The target is an EthD domain-containing protein from Eurotiomycetes.

Target sequence: MAITVTVLYANVLDGRVDVQKYLTGHAPKVIKEMGPFGLRGVRAVQLHGSPIKPGADKQYLLQVALDWDSLEAFNVAFKATSEKLMADIDSFSNLSPLIMYGEIILEEKFQFM

Starting nanobody, numbered sequentially along the chain: QVQLQESGGGLVQPGGSLRLSCSASGSSFSIVIMGWYRQALGKQRELVANIDTEGETKYIDSVKGRFTISRDNAKNMVYLQMNSLKPEDTAVYFCNALVLFRGERTILRTYWGQGTQVTVSS

Predicted structure:
Amino acid sequence: MAITVTVLYANVLDGRVDVQKYLTGHAPKVIKEMGPFGLRGVRAVQLHGSPIKPGADKQYLLQVALDWDSLEAFNVAFKATSEKLMADIDSFSNLSPLIMYGEIILEEKFQFM
Amino acid sequence: QVQLQESGGGLVQPGGSLRLSCSASGSSFSIVIMGWYRQALGKQRELVANIDTEGETKYIDSVKGRFTISRDNAKNMVYLQMNSLKPEDTAVYFCNALVLFRGERTILRTYWGQGTQVTVSS
Repeated sequence: MAITVTVLYANVLDGRVDVQKYLTGHAPKVIKEMGPFGLRGVRAVQLHGSPIKPGADKQYLLQVALDWDSLEAFNVAFKATSEKLMADIDSFSNLSPLIMYGEIILEEKFQFM
Repeated sequence: QVQLQESGGGLVQPGGSLRLSCSASGSSFSIVIMGWYRQALGKQRELVANIDTEGETKYIDSVKGRFTISRDNAKNMVYLQMNSLKPEDTAVYFCNALVLFRGERTILRTYWGQGTQVTVSS
């Protein structure tokens, strides 16, 4: 059952996420280390707050989605790589991210919209 | 824009060897990870091996000890030496590159080659 692991970096006092260091260092390392375990895709979104409630507090700074064939595939990958990859978070952030997963229940791409 | 071109596929008997090559060309870019993926008929594309700029490699278990990935950073080339080939290695092999474009906004993007067929059969 295909899943996405969602990683969120909260917008808390004195929290920081260096998106450039994420892109140049951390993201490539995740892709390299987790690829042999069946990482299918990565999407990272720099968050800017609400487009429909201007002035509302920005709750998160960065969202990363990691796609997997199953929770079991992710668990094997995480057990093998987490010490290195979780330690590497310090290279671009001072936050402990929230990590959750869910089943992919709809995925459609509409080209030329 | 980056273009990847594979070569070196073909028909080989079990136990034989093949060497795949992939060249990367295009405008100003930095390749941070190069790799090989394969897709057997009726199966999902899977990683075979990858290599970073420092030469550190990762392999799937089924090819360890038989396949060797290497790269020439100066020439933007990646190679896959495939030894002791088995029928289950039959697939289309795709070169892959994770490319970094630096500027006011850093962009990280994946590029794929067109694929080269490897067939292992008696």

All structures and binding effects here are computed estimates that still await experimental testing.

## Mutant 1: I33V and T106L

The binder bearing I33V in CDR1 and T106L in CDR3 was predicted to engage the target more tightly than the starting design. The smaller valine kept isoleucine's contacts with target P28 and K32. Threonine 106 had hydrogen-bonded to target Q20 and touched L23, whereas leucine simply rested against Q20. These contacts did not readily explain the gain. Both substitutions were carried forward into the reference, the best design so far, on which each new mutant was built.

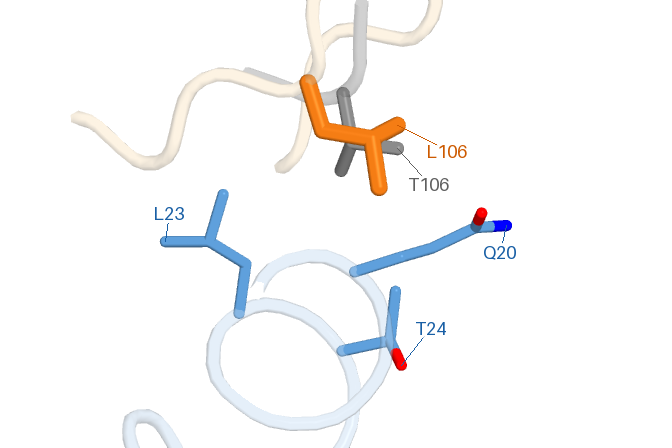
T106L beside target Q20, L23 and T24, with the old side chain gray, the new one orange and target residues blue. Only one of the repeated predictions is pictured each time, with dashes for its possible hydrogen bonds; the text goes by what most predictions agree on, which may be fewer bonds.

## Mutant 2: V32M and L106F

The predicted outcome of V32M with L106F was a large loss of binding. In the reference, binder V32 lay against target P28 and binder L106 against target Q20, both helical residues. The mutant could not be placed reliably on the target. Both replacements were bulkier, so crowding was a plausible cause.

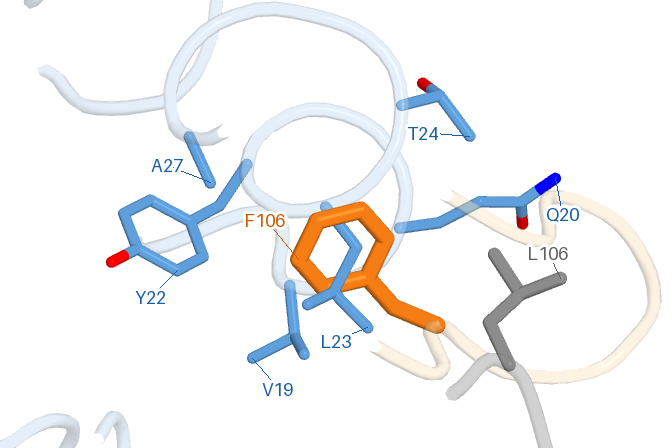
L106F overlaid on the reference pose, with target V19, Q20, Y22, L23, T24 and A27.

## Mutant 3: Y59G and L106P

With Y59G in CDR2 and L106P, modelled binding deteriorated relative to the reference. Position 59 only grazed target P36 before and after. Proline kept the contact with target Q20 and added L23, while binder E56 and K58 settled against target K32. The added contacts left the loss unexplained, although glycine and proline both alter backbone preferences.

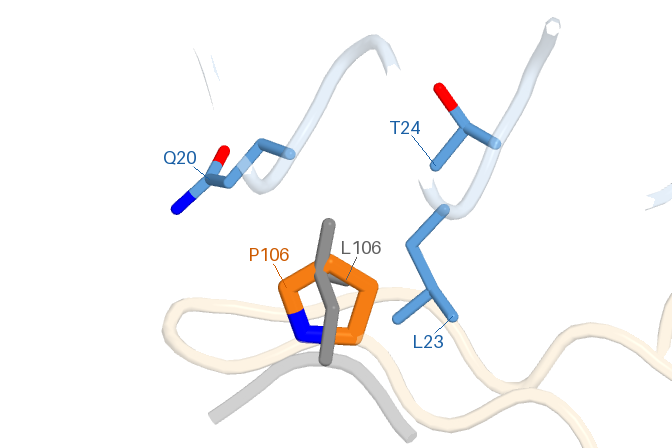
L106P with target Q20, L23 and T24.

## Mutant 4: N50S and D52S

Once N50S and D52S were made in CDR2, recognition of the target was expected to deteriorate sharply. Both original residues had held target K32: N50 hydrogen-bonded to its backbone, and D52 formed a salt bridge with its side chain. No dependable binding geometry emerged for the mutant. Serine, short and uncharged, may have been unable to replace these interactions.

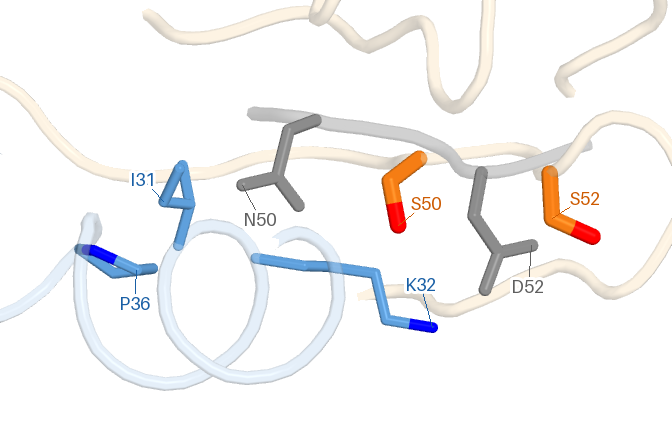
N50S and D52S with target I31, K32 and P36.

## Mutant 5: N50R and R105E

For N50R with R105E, the computed verdict on binding was strongly unfavorable. Binder R105, in CDR3, had made no consistent contact, and the mutant's placement was uncertain. A long, positive arginine at 50 seemed a poor substitute for asparagine beside positive target K32, although the charge reversal at 105 could also have contributed.

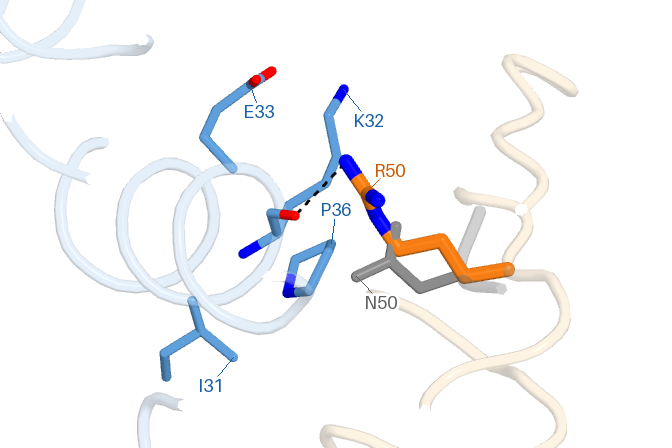
N50R with target I31, K32, E33 and P36.

## Mutant 6: V32S and T57A

Calculations indicated that V32S with T57A favored complex formation. Serine preserved valine's contact with target P28, position 57 in CDR2 had no lasting contact in either form, and binder L106 gained a contact with target L23. A smaller residue at 32 may have let the binder settle against the helix, but neither substitution was tested alone. Both entered the reference.

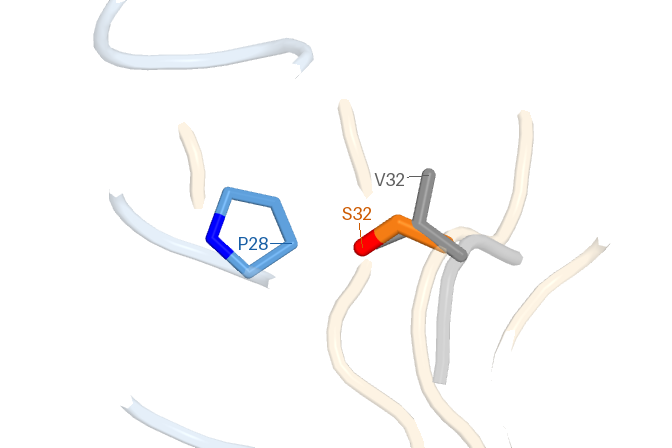
V32S with target P28.

## Mutant 7: E54D and K58G

The binder carrying the CDR2 substitutions E54D and K58G was predicted to hold the target more tightly than the reference did. Position 54 made no steady contact either way. Binder K58 had formed a salt bridge with target E33 and leaned on P36, whereas glycine merely brushed target K32 and P36.

Binder D52 and E56 also lost their salt bridges to target K32, while binder N50 gained packing against target P36. Exposed salt bridges often contribute little because water competes for the charges, so a closer fit may have outweighed them. This mutant became the reference.

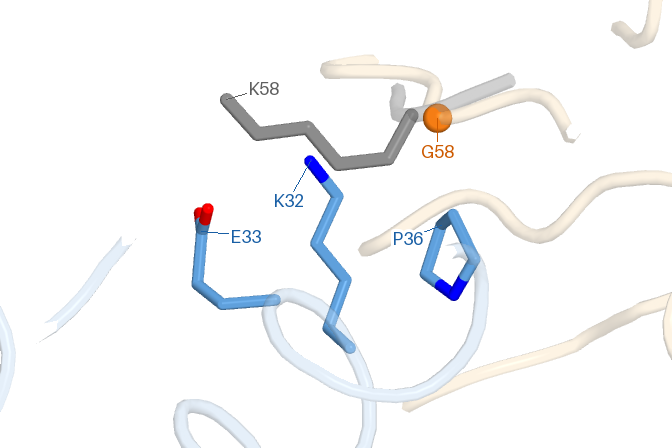
K58G with target K32, E33 and P36.

## Mutant 8: N50Q and Y59I

The computed result of N50Q with Y59I was a large loss in engagement. Glutamine, one methylene longer than asparagine, hydrogen-bonded to the backbone of target I31 as well as K32, but gave up P36. Position 59 remained peripheral. Binder V33 lost target K32, and framework R45 lost its backbone hydrogen bond to target R40. The longer amide may have gained its bond at the expense of the surrounding fit.

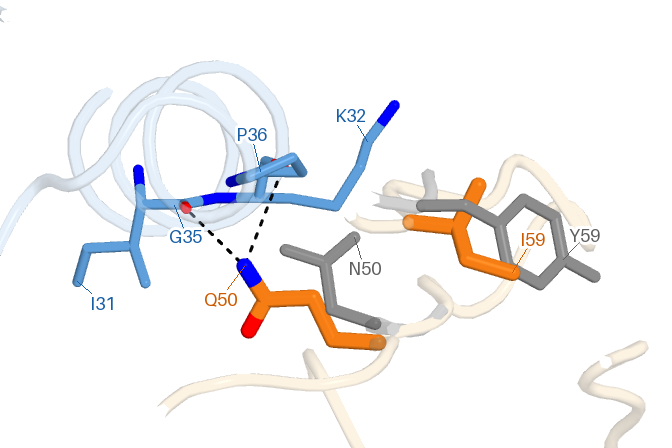
N50Q and Y59I with target I31, K32, G35 and P36.

## Mutant 9: A57D and G58F

With A57D and G58F, predicted binding fell far below that of the reference. Aspartate lost alanine's faint contact with target K32, and phenylalanine lay against target P36. Binder D52 regained contact with target K32, but binder R45, L47 and N50 lost target R40, G35 and P36, respectively. The ring may have wedged the binder away from the target's G35–P36 loop.

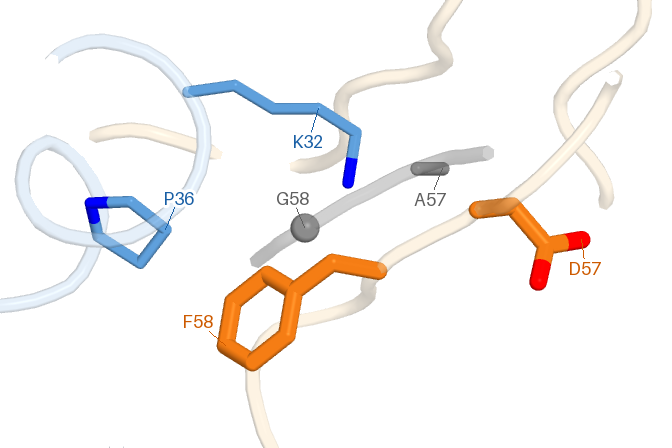
G58F and A57D with target K32 and P36.

## Mutant 10: G58S and Y59I

When G58S and Y59I were made, recognition was predicted to deteriorate. Unlike glycine, serine hydrogen-bonded to target K32 and pressed on P36, while position 59 still only skimmed that proline. Binder N50 again lost target P36, suggesting that even a small side chain at 58 could disturb its neighbor's packing.

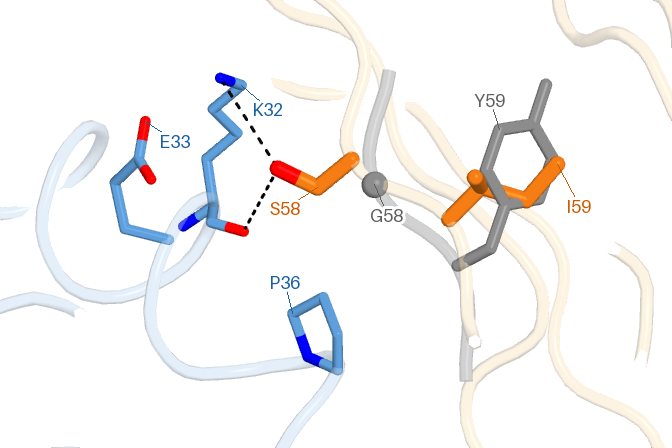
G58S and Y59I with target K32, E33 and P36.

## Mutant 11: V33M and Y59L

For V33M with Y59L, the modelled binding verdict was unfavorable. Valine had touched target P28 and K32, about one helical turn apart, whereas methionine touched I31 and K32. Leucine 59 stayed marginal, and binder N50 lost target P36. A compact, branched residue may have suited this stretch of helix better than a long, flexible one.

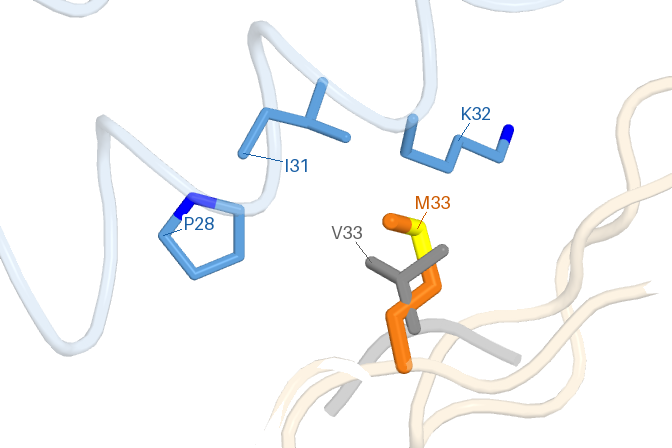
V33M with target P28, I31 and K32.

## Mutant 12: G58R and L108W

Calculations indicated that G58R with L108W strongly disfavored complex formation. In the reference, binder L108 in CDR3 covered the nonpolar target residues L23 and P28, and binder G58 scarcely met the target. The mutant had no trustworthy pose to inspect, but either large side chain could have obstructed the approach.

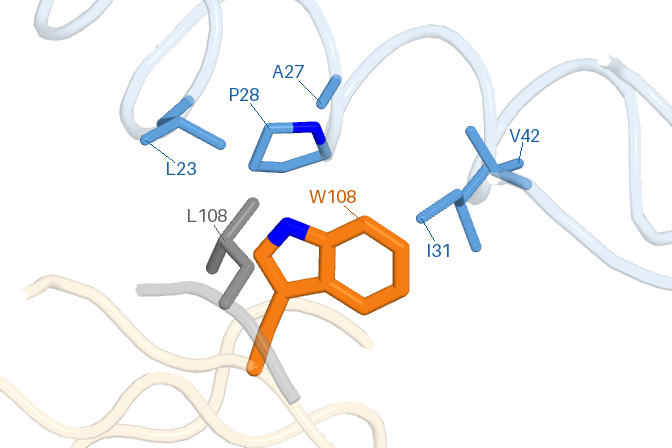
L108W with target L23, A27, P28, I31 and V42.

## Mutant 13: N50P and L98W

The binder bearing N50P and L98W was predicted to engage far less tightly than the reference. Proline still touched target K32 and P36 but, lacking a donor, lost the hydrogen bond to the K32 backbone. In CDR3, tryptophan kept leucine's contact with target I31 but not P28.

Binder S32, V33 and L108 also lost contacts along the helix, suggesting a disturbed fit. A new hydrogen bond from binder Q44 to target R40 and a restored salt bridge from binder D52 to target K32 evidently did not compensate.

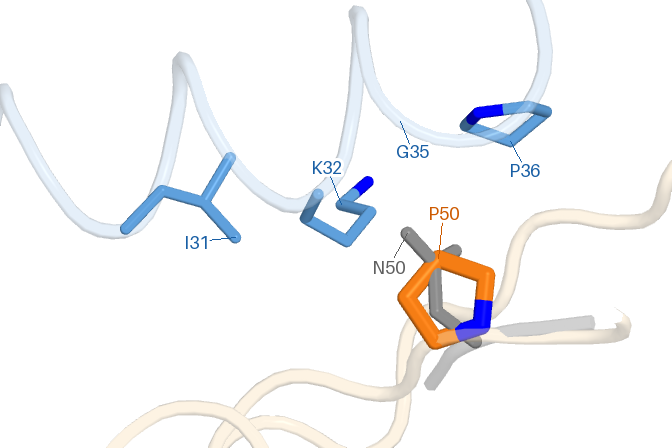
N50P with target I31, K32, G35 and P36.

## Mutant 14: L98S and L108T

The expected outcome of L98S with L108T was a large loss of binding. Together, the two leucines had covered target L23, P28 and I31, and without them no convincing complex was found. Smaller, polar side chains probably buried this hydrophobic patch poorly.

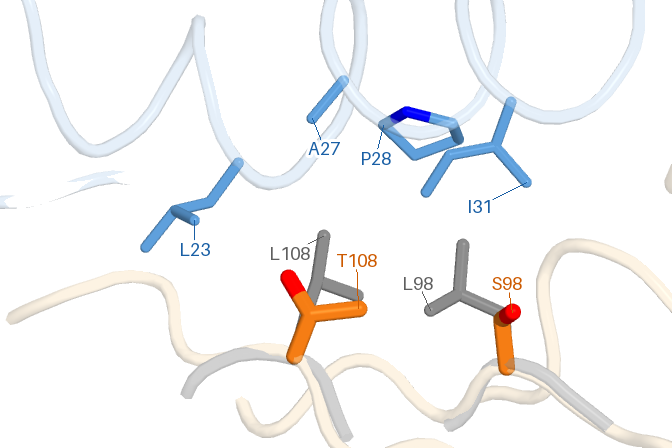
L108T and L98S overlaid on the reference pose, with target L23, A27, P28 and I31.

## Mutant 15: G58V and L100H

With G58V and L100H, computed binding deteriorated greatly relative to the reference. Valine pressed against target K32 and P36, which glycine had only brushed. In CDR3, histidine traded leucine's glancing contact with target T24 for one with L23. The binder shifted, restoring its D52 salt bridge but separating its L98 from target I31 and its L106 from target Q20. Local gains seemed to cost packing elsewhere.

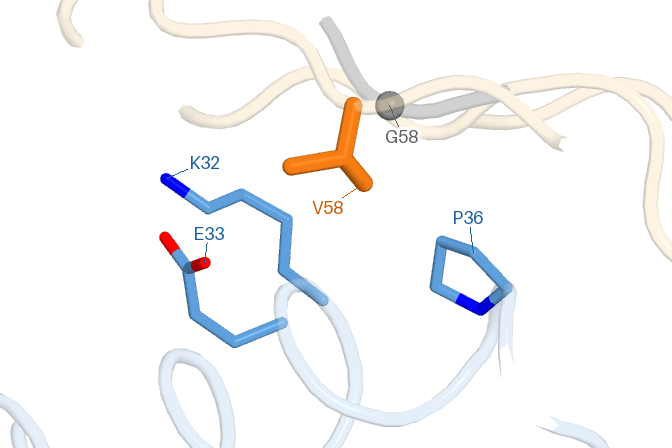
G58V with target K32, E33 and P36.

## Mutant 16: N50W and L108A

Once N50W and L108A were introduced, recognition was expected to worsen severely. The complex could not be modelled with confidence. Tryptophan probably fitted badly where asparagine had met the backbone of target K32, and alanine was probably too short to replace leucine against target L23 and P28.

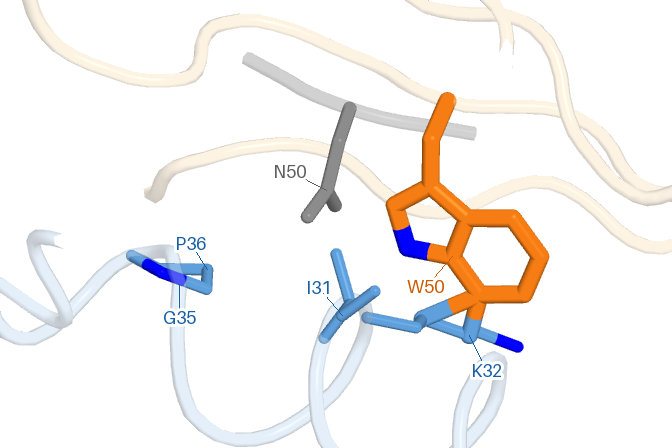
N50W with target I31, K32, G35 and P36.

## Mutant 17: S32K and L108F

For S32K with L108F, the predicted binding verdict was strongly unfavorable. Both residues kept their predecessors' contacts and also reached target T24, with lysine hydrogen-bonding to its backbone. However, binder L98 lost target I31, and binder R45 lost its bond to target R40. Added bulk at one end of the interface may have loosened the rest.

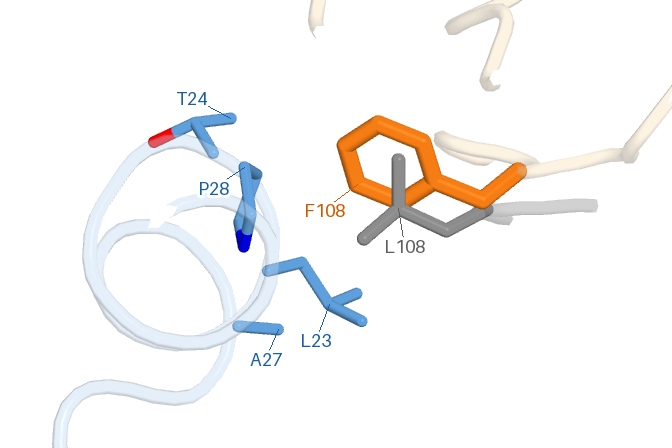
L108F with target L23, T24, A27 and P28.

## Mutant 18: A57T and G58K

Calculations indicated that A57T with G58K, both returns to starting residues, disfavored complex formation. Threonine lost alanine's light touch on target K32. Salt bridges returned from binder K58 to target E33 and from binder D52 and E56 to target K32, while binder N50 lost target P36. Because binder D54 remained, this pointed to glycine as a source of mutant 7's gain, though the change at 57 prevented a clean assignment.

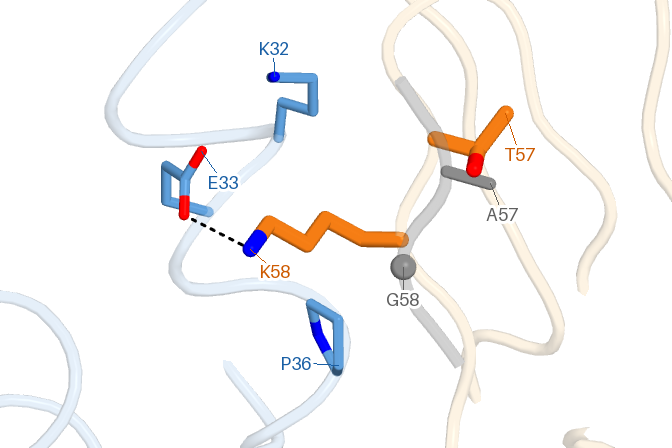
G58K and A57T with target K32, E33 and P36.

## Mutant 19: G58D and L106Y

The binder carrying G58D and L106Y was predicted to bind far less tightly than the reference. Aspartate added a salt bridge to target K32 and packing on P36, but sat near negative target E33. Tyrosine kept leucine's contact with target Q20 and added T24. Binder D52 regained contact with target K32, while binder N50 lost target P36. Charge repulsion or bulk could have caused the decline.

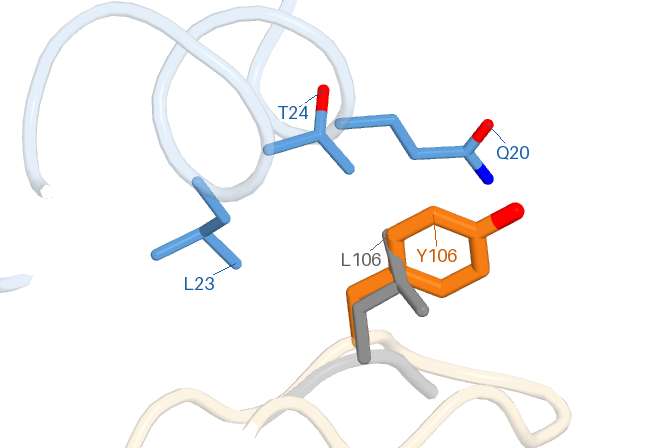
L106Y with target Q20, L23 and T24.

## The resulting design and the target's preferences

Mutant 7 was the best design overall, with far better predicted binding than the start. It carried V32S, I33V, E54D, T57A, K58G and T106L.

Final sequence: QVQLQESGGGLVQPGGSLRLSCSASGSSFSISVMGWYRQALGKQRELVANIDTDGEAGYIDSVKGRFTISRDNAKNMVYLQMNSLKPEDTAVYFCNALVLFRGERLILRTYWGQGTQVTVSS

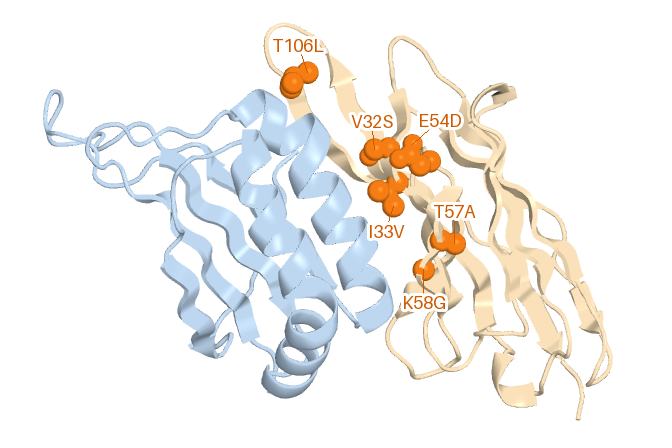
The final complex, with the target pale blue, the binder pale orange and side chains differing from the start as orange spheres.

The predictions favored moderate hydrophobic side chains along the target's helical face: binder L98 and L108 over target L23, P28 and I31, and binder L106 against target Q20. They also favored compact CDR1 residues, S32 and V33, beside target P28. In CDR2, the preferred pairing was asparagine at 50, bonded to the target K32 backbone and touching P36, with glycine at 58 apparently leaving it room. Binder framework residues L47 and I60 covered the target's G35–P36 loop, binder R45 bonded to target R40, and binder E56 paired with target K84, although none of these was varied.

The predictions argued against replacing binder N50, restoring a side chain at 58, enlarging 32 or 33, placing aromatics at 98, 106 or 108, or shrinking the leucines at 98 and 108. Because substitutions came in pairs, these preferences remained inferences. Overall, the predictions favored preserving the fit across the interface over adding individual hydrogen bonds or salt bridges.